An aspartate on a loop between two strands marks this site on the tail assembly chaperone E/41/14-like protein from Enterobacterales. The binder is a nanobody (VHH), numbered sequentially along its chain rather than by an antibody scheme. Every structure and every effect on binding described here is predicted by computer, not measured.

The target sequence, possibly a single domain, is: MSEQNENIVILEEPIKRGDTLITQIEIIKPNAGHLRGIGLAALANADVDALTVILPRITVPNLTTQDCKSLHLPDLIAMAGKVIGFLSPKSEQ

The starting nanobody is: QVQLVESGGGVVQTGDSLMLSCTVSGHISRRYVLGWFRQTPRKQREFVAAILDKGSSTIYGNSVKGRFTVSRDNAKNMVYLRMNSLKPEDTAVYFCAVQYIRGHTVSLRASWDYWGQGTQVTVSS

Here is the predicted structure of the unmutated complex.
């Protein structure tokens, strides 16, 4: 299986920072501090404004707000899926 | 062992189009970026364009943005660079290169893992 790390999003369109390409993003499990100022219902519904606020806080490398505004939509959706997965209490095995 | 072979170079006139090919052979078990670079005798190698091995991701250098297009055909293990609206300033030896993706980032200035031998493109006035 090539999909071992479920917290990694491989970007379809890399983010260019000068001479560096960000090719994949790790999404850290958010804590209450990361969620401050963000409506949980908005996040659960993949609200773009809510995602733009939380993603800079929980991404490795850290995305900027500008990066989030310029994200390729399929990449944003993939990140939203990871974030929403953390909000859902999946059974731990 | 990965091998890269460029083809398609030649002599063209200002305003012409040309397509370069890079054949990627050998076993590649990792994700990678394929980059196109160019070199003139007096300068450091300049980044031209890059494409990821998966998806539709492309990046272009500022001097070629809007004129060059990189694409790939994974079934044939080939990557292409279509160069439109060529200028004399585009005259160079063009190289393809591969860099393995080892973490979250790839540096365009870092050492690349494999290089082709290059193909000459000459654009006449």
């Amino acid at each position: 299986m090539s999909e071992q790390n479920e917290n990694i999003v491989i970007l379809e369109e890399p983010i260019k920072r000068g001479d560096t390409l960000i090719t994949q993003i790790e999404i850290i499990k958010p804590n209450a501090g990361h969620l401050r100022g963000i409506g949980l219902a908005a996040l659960a519904n993949a609200d773009v404004d809510a995602l733009t606020v939380i993603l800079p806080r929980i991404t490795v490398p850290n995305l900027t707000t500008q990066d989030c505004k310029s994200l390729h939509l399929p990449d944003l959706i993939a990140m939203a899926g990871k974030v929403i997965g953390f909000l859902s209490p999946k059974s731990e095995q | 062992q990965v091998q890269l072979v460029e083809s398609g170079g030649g002599v063209v006139q200002t305003g012409d189009s040309l397509m370069l090919s890079c054949t990627v052979s050998g076993h590649i078990s990792r994700r990678y970026v394929l980059g196109w670079f160019r070199q003139t005798p007096r300068k450091q190698r300049e980044f031209v364009a890059a494409i990821l091995d998966k998806g539709s991701s492309t990046i272009y250098g500022n001097s070629v943005k809007g004129r060059f297009t990189v694409s790939r055909d994974n079934a044939k293990n080939m990557v292409y660079l279509r160069m439109n609206s060529l200028k004399p300033e585009d005259t160079a030896v063009y190289f393809c290169a591969v860099q393995y993706i080892r973490g979250h980032t790839v540096s365009l200035r870092a050492s690349w893992d494999y290089w082709g031998q290059g193909t000459q493109v000459t654009v006449s006035s």

That aspartate is the target's Asp19. The nanobody's CDR3 forms a salt bridge with it and runs alongside the following strand, making backbone hydrogen bonds to target Asp19, Leu21, Thr23 and Gln24. CDR2 rests against target Pro14, Lys16 and Leu21. Each step makes several replacements in the nanobody and is compared with the reference, the best design so far.

Q: How does the starting design fare with Ser57Phe, His104Leu and Leu108Lys?

A: It ranks far worse. The variant cannot be placed reliably, so its contacts are unknown. In the reference, Ser57 lies against target Pro14, His104 bonds to target Thr23 and Gln24, and Leu108 meets target Asp19. A phenyl ring may crowd the proline, but any of the three could be responsible.

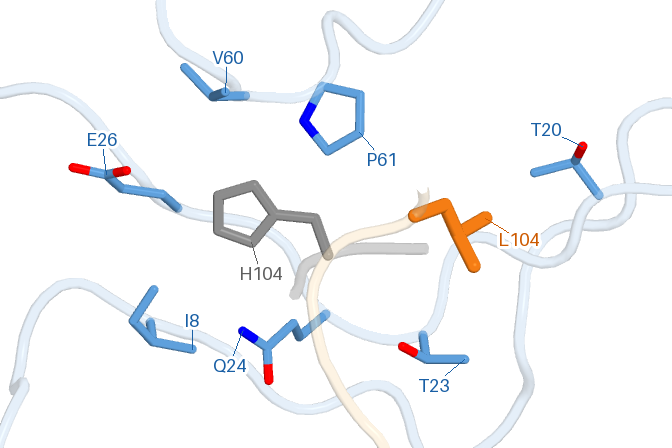
His104Leu, laid onto the reference's pose near target Gln24, Val60 and Pro61, with the old side chain gray, the new one orange and target residues blue. Dashes in these pictures mark polar contacts in a single prediction; only those that persist from model to model count as bonds in the text.

Q: What do Ser57Val, Gly103Trp and Arg109Ser do?

A: They are predicted to be harmful, and the binding mode becomes uncertain. Serine cannot reproduce Arg109's salt bridge to target Asp19. Valine adds branching beside target Pro14, and tryptophan adds bulk where Gly103 only skims target Thr23 and Gln24. The starting design remains the reference.

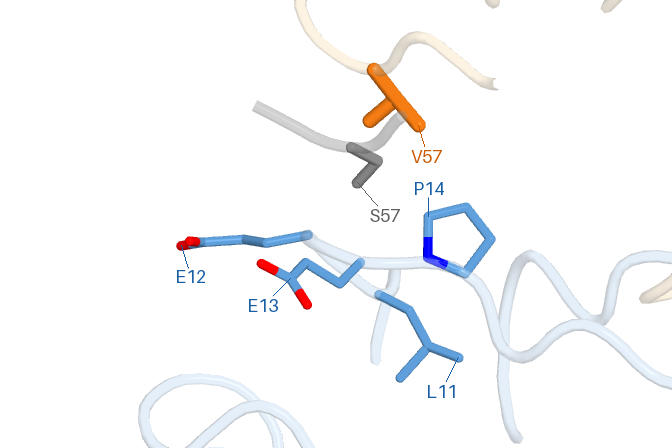
Ser57Val beside target Glu13 and Pro14.

Q: What happens with Arg31Ile, Leu52His, His104Leu and Leu108Val?

A: The design ranks better and becomes the reference. Leu104 gives up histidine's side-chain hydrogen bond to target Gln24 but keeps the backbone bonds and still lies against Gln24, Val60 and Pro61, a largely nonpolar patch that plausibly suits leucine. His52 and Val108 preserve the contacts with target Pro14 and Asp19, while Ile31 in CDR1 has no lasting partner. The binder's Thr58 gains a backbone hydrogen bond to target Lys16, and its Ile59 shifts from Lys16 toward Asp19 and Thr20. No single replacement can take the credit.

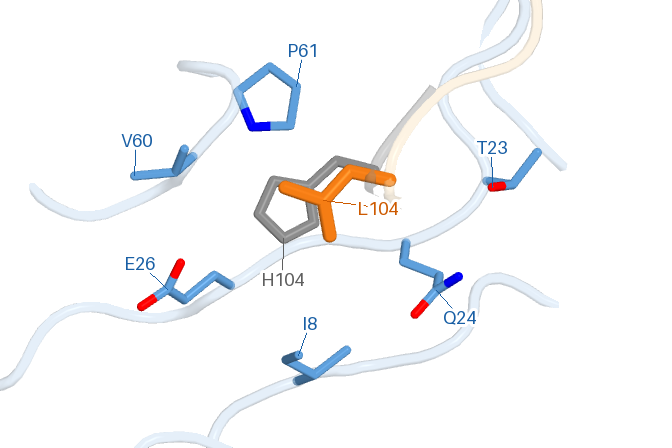
His104Leu among target Gln24, Val60 and Pro61.

Q: What is the effect of Ile31Asn, Gln99Leu and Ser111Gly?

A: They are predicted to be harmless, with the ranking about level. None of these positions touches the target consistently before or after, which probably explains the indifference. The reference stays.

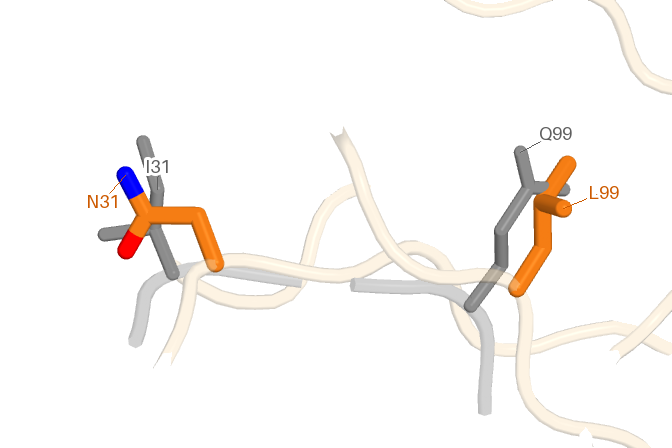
Ile31Asn and Gln99Leu, with no target residue close enough to draw.

Q: How do Ser57Ala, Ile101Pro and Gly103Leu compare?

A: The variant ranks about the same and is not carried forward. Ala57 loses serine's hydrogen bond to the backbone of target Pro14 but touches both Pro14 and Leu21. Pro101 still meets target Thr23, whereas Leu103 loses glycine's backbone bonds to Thr23 and Gln24. Elsewhere, the binder's Ile31 and Ile59 gain contacts while Leu104 and Arg109 lose some, so the changes may cancel.

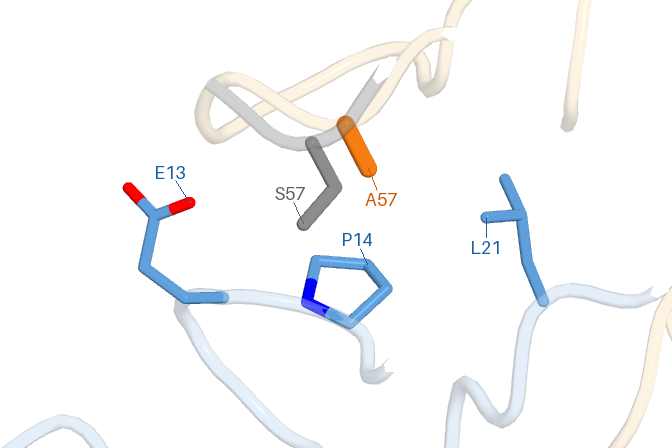
Ser57Ala near target Pro14 and Leu21.

Q: What follows from Ser56Thr, Ile101Arg and Val106Leu?

A: These are predicted to destabilize the complex greatly, leaving no dependable geometry. In the reference, Ser56 hydrogen-bonds to target Glu13, Ile101 touches target Thr23, and Val106 pairs its backbone with target Leu21. Valine's branching near the backbone favors an extended strand, so leucine may support that pairing less well. Arginine also brings charge to a nonpolar contact.

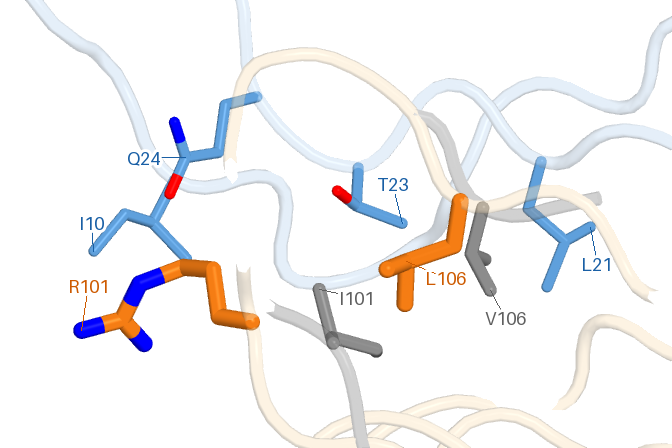
Val106Leu and Ile101Arg near target Leu21 and Thr23.

Q: Where do His52Met, Leu104Val and Val106Tyr leave the design?

A: It ranks far worse, and its position on the target is unresolved. Methionine removes the ring that lies against target Pro14. Valine may be too short to reach target Val60 and Pro61 as Leu104 does, and tyrosine may be too large beside target Leu21.

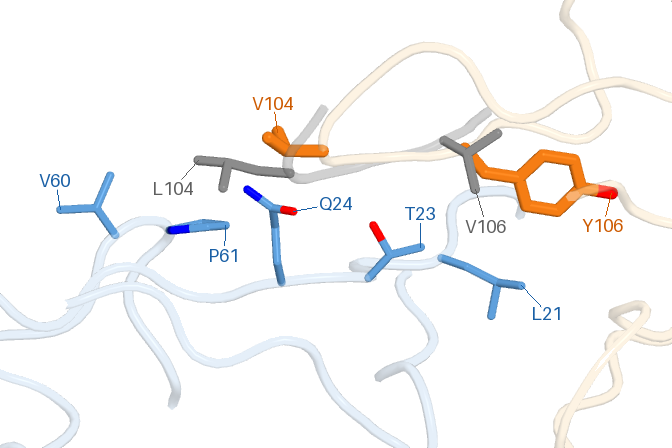
Leu104Val and Val106Tyr near target Leu21, Val60 and Pro61.

Q: How does the design respond to Ser56Leu, Thr58Asn and Leu104Ile?

A: The set is predicted to be very harmful, and no trustworthy arrangement emerges. Leucine lacks Ser56's hydroxyl for target Glu13, and asparagine may disturb the backbone bond from position 58 to target Lys16. Isoleucine matches Leu104 in size but branches earlier, which could spoil the fit against target Val60 and Pro61.

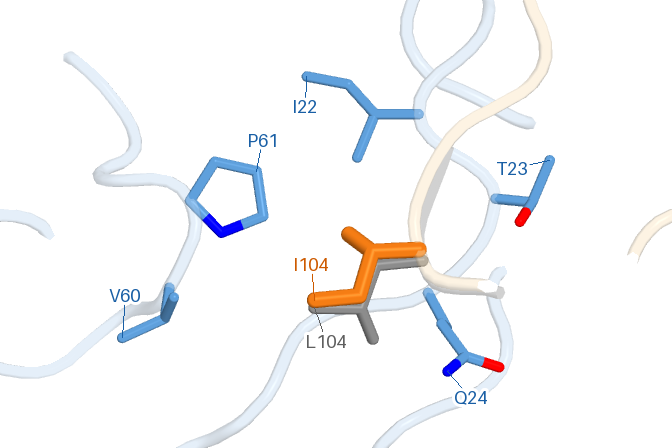
Leu104Ile beside target Gln24, Val60 and Pro61.

Q: What comes of Gly55Pro, Ser57Thr and Ser107Asp?

A: The result ranks worse. Pro55 loses glycine's faint contact with target Glu12 and Glu13, and Thr57 touches target Pro14 without serine's hydrogen bond. The binder's Ser56 also loses its backbone bond to target Glu13, suggesting that the rigid proline reshapes CDR2. Asp107, like serine, only grazes target Asp19 and Thr20, but its negative charge may be unwelcome there.

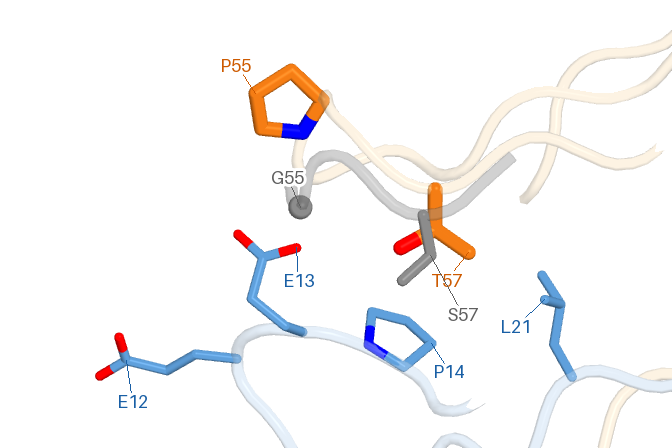
Ser57Thr and Gly55Pro near target Glu12, Glu13 and Pro14.

Q: What about His52Leu, Ser57Phe, Ile59Val and Val108Thr?

A: A large destabilization of the complex is predicted, with no reliable picture of the contacts. Leu52 already touches target Pro14 in the starting design, making it a weaker suspect. Phe57 again puts bulk beside that proline, valine shortens Ile59's reach toward target Asp19, Thr20 and Leu21, and Thr108 adds polarity beside Asp19.

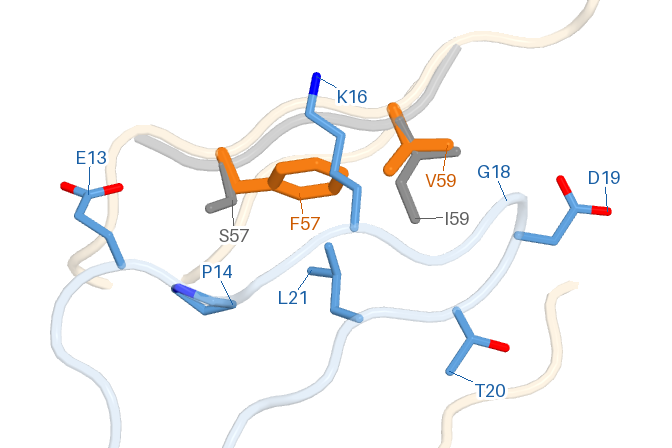
Ser57Phe and Ile59Val, laid onto the reference's pose near target Pro14 and Leu21.

Q: How do Thr58Ser, Ile101Val and Ser107Asn fare?

A: They are predicted to be helpful, and all three enter the reference. Where Ser107 hardly reaches the target, Asn107 lies against Asp19 and hydrogen-bonds to Thr20. A longer, neutral polar group seems to suit that spot, though its share is not isolated. Val101 keeps the contact with target Thr23, and the binder's Thr105 gains target Pro61. Ser58, however, only brushes target Lys16 in this model.

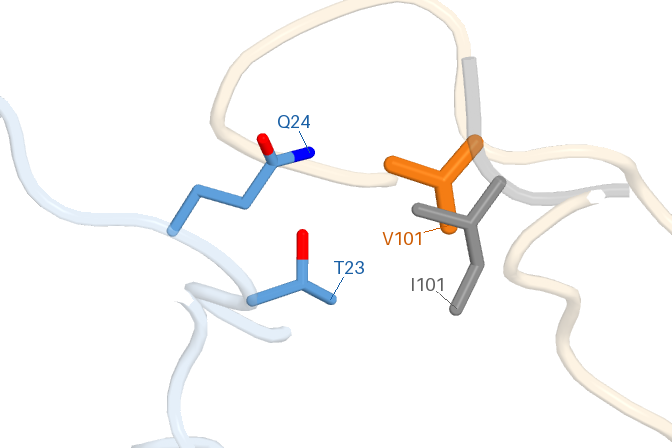
Ile101Val beside target Thr23 and Gln24.

Q: What do Gly55Ser, Ser56Asp and Ser57Thr bring?

A: This variant ranks better and takes over as the reference. Thr57 loses the hydrogen bond to target Pro14 but now touches both Pro14 and Lys16. Ser55 stays at the fringe of the target, and Asp56 loses the bond to target Glu13. The binder's Ile59 and Val106 each shed a contact too, so the contacts do not readily explain the gain. Thr57 also appears in the poorer Gly55Pro variant, which suggests that the accompanying replacements matter.

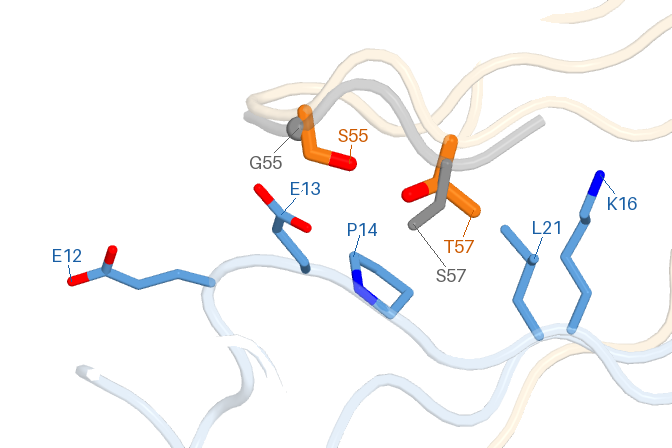
Ser57Thr and Gly55Ser near target Glu13, Pro14 and Lys16.

Q: What is the outcome of Ile31Arg, His52Tyr and Lys54Thr?

A: These are predicted to be harmful. Ile31 by now rests against target Ile10 and Gln24, whereas arginine only grazes Ile10 and Leu11, so a lost nonpolar contact may be the cost. Tyr52 keeps target Pro14 and adds Thr23, yet the design still falls behind. Position 54 stays clear of the target.

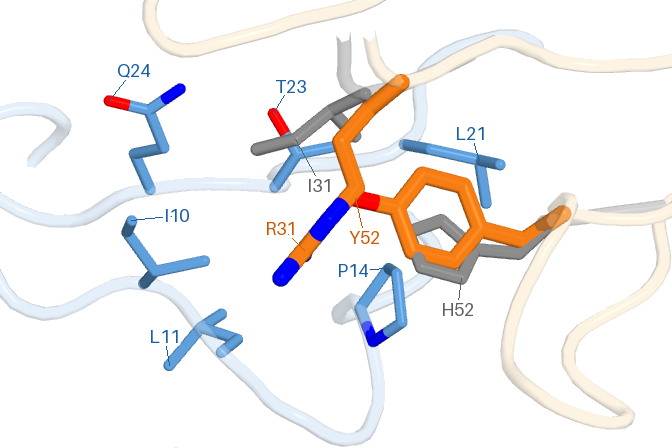
His52Tyr and Ile31Arg near target Ile10, Pro14 and Thr23.

Q: How do Thr57Lys, Ser58Arg, Asn107Arg and Arg109Val rank?

A: They rank far worse, and the nanobody has no well-defined placement. Thr57 touches target Lys16, and Ser58 in the current reference makes a backbone bond to it, so two new positive charges there could be repelled. Arg107 replaces the amide that bonds to target Thr20, and Val109 cannot form the salt bridge to target Asp19.

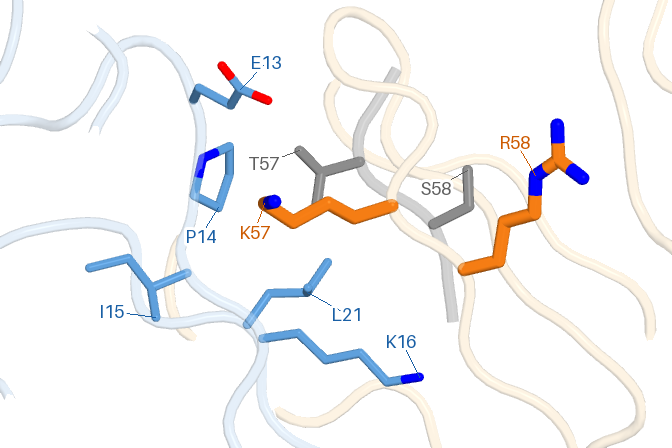
Thr57Lys and Ser58Arg near target Pro14 and Lys16.

Q: What results from Ile31Thr, Leu104Asn, Thr105Gly and Arg109Lys?

A: They are predicted to destabilize the complex severely. Asn104 keeps the backbone bonds and adds a hydrogen bond to target Gln24, but loses target Ile8 and Val60. Gly105 gives up threonine's contacts with target Thr20, Ile22 and Pro61, Thr31 leaves target Ile10 and Gln24, and Asn107 loses its bond to target Thr20. Lys109 retains the salt bridge. Lost side-chain packing is the likeliest cause, and the extra hydrogen bond does not compensate.

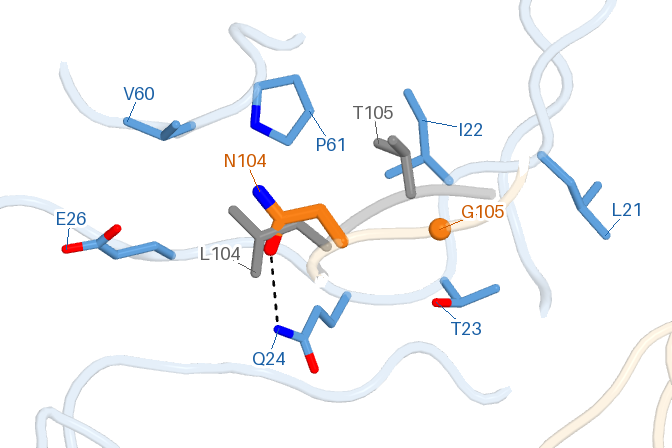
Leu104Asn and Thr105Gly near target Ile22, Gln24, Val60 and Pro61.

Q: What happens on making Ile31Val, Ile59Glu and Asn107Arg?

A: The design ranks far worse, with its contacts undetermined. Ile59 lies against target Lys16, Asp19 and Leu21. Glutamate could in principle pair with the lysine, but it would also face an acid and a nonpolar side chain. Val31 has less reach toward target Ile10, and Arg107 again replaces the partner of target Thr20.

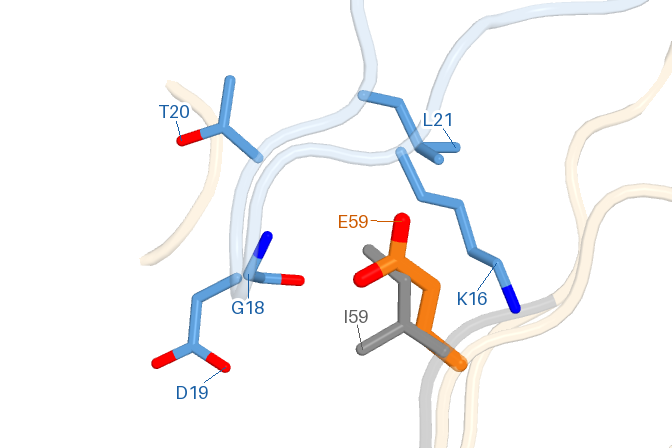
Ile59Glu, laid onto the reference's pose near target Lys16, Asp19 and Leu21.

Q: What do Ser55Tyr, Ile59Thr, Thr105Phe and Arg109Glu do?

A: The combination is predicted to be highly harmful and yields no credible docking. Glu109 turns an attraction to target Asp19 into a likely repulsion. Phe105 may overfill threonine's space between target Thr20, Ile22 and Pro61. Thr59 offers target Leu21 less nonpolar surface, and Tyr55 adds bulk near target Glu13.

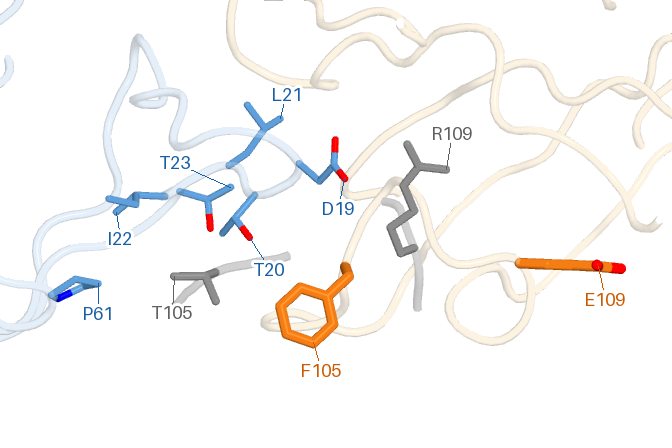
Thr105Phe and Arg109Glu, laid onto the reference's pose near target Asp19, Ile22 and Pro61.

Q: How does the reference take Ser55Met, Gly103Asn and Val106Leu?

A: The variant ranks far worse and cannot be positioned with confidence. Ser55 hardly meets the target, while Gly103 and Val106 make backbone bonds to target Gln24 and Leu21. Leucine at 103 is tolerated in an earlier step, so suspicion falls more on Leu106, which appears in two very poor variants.

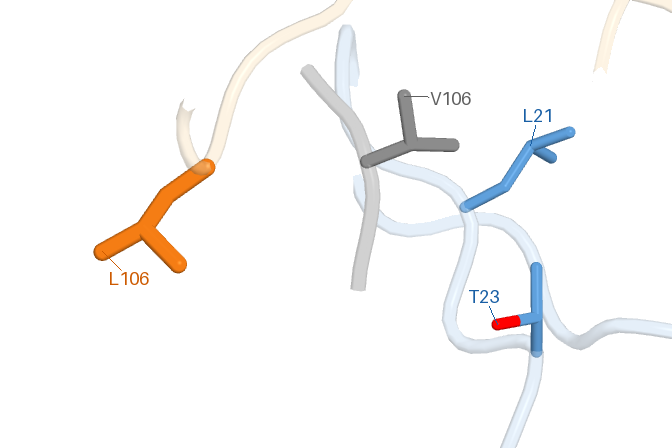
Val106Leu, laid onto the reference's pose beside target Leu21 and Thr23.

Q: What is the effect of Ser58Trp, Leu104His and Val106Arg?

A: Strong destabilization of the complex is predicted, and the pose is left in doubt. Histidine replaces leucine's nonpolar contact with target Ile8, Val60 and Pro61, but it does fit at 104 in the starting design. The bulky Trp58 near target Lys16 and the charged Arg106 beside target Leu21 are therefore likelier causes.

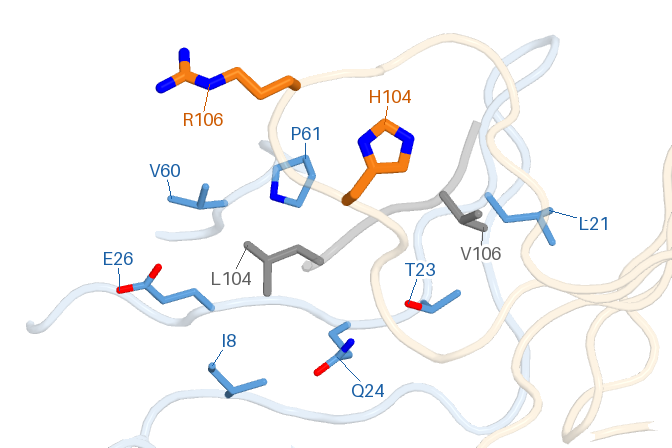
Leu104His and Val106Arg, laid onto the reference's pose near target Leu21, Val60 and Pro61.

The best design overall is the reference established by Gly55Ser, Ser56Asp and Ser57Thr. It also carries Arg31Ile, Leu52His, Thr58Ser, Ile101Val, His104Leu, Ser107Asn and Leu108Val. It ranks far better than the start, and its interface is predicted with confidence.

Its sequence is: QVQLVESGGGVVQTGDSLMLSCTVSGHISRIYVLGWFRQTPRKQREFVAAIHDKSDTSIYGNSVKGRFTVSRDNAKNMVYLRMNSLKPEDTAVYFCAVQYVRGLTVNVRASWDYWGQGTQVTVSS

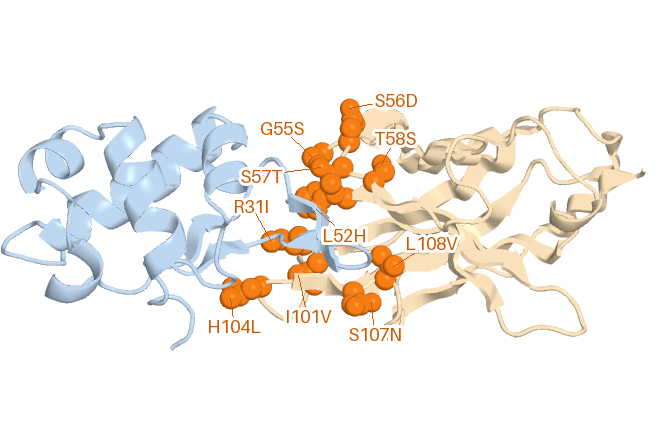
The final complex, with the target pale blue, the binder pale orange and side chains that differ from the start as orange spheres.

For this target, the predictions favor a CDR3 whose backbone at 104, 106 and 108 pairs with the target from Gln24 back to Asp19. Along it they favor leucine at 104 against target Ile8, Val60 and Pro61, a compact threonine at 105, valine at 106 and 108, asparagine at 107 for target Thr20, and a positive charge at 109 for target Asp19. Around that core, they favor isoleucine at 31 by target Ile10 and at 59 by target Leu21, histidine at 52 and a small side chain at 57 by target Pro14, and a modest nonpolar residue at 101 by target Thr23.

Because replacements always come in groups, the warnings are inferences. The predictions argue against bulk at 57 or 105, larger side chains at 106, smaller or polar ones at 59, positive charges beside target Lys16, loss of the charge at 109, and trading nonpolar packing for an extra hydrogen bond.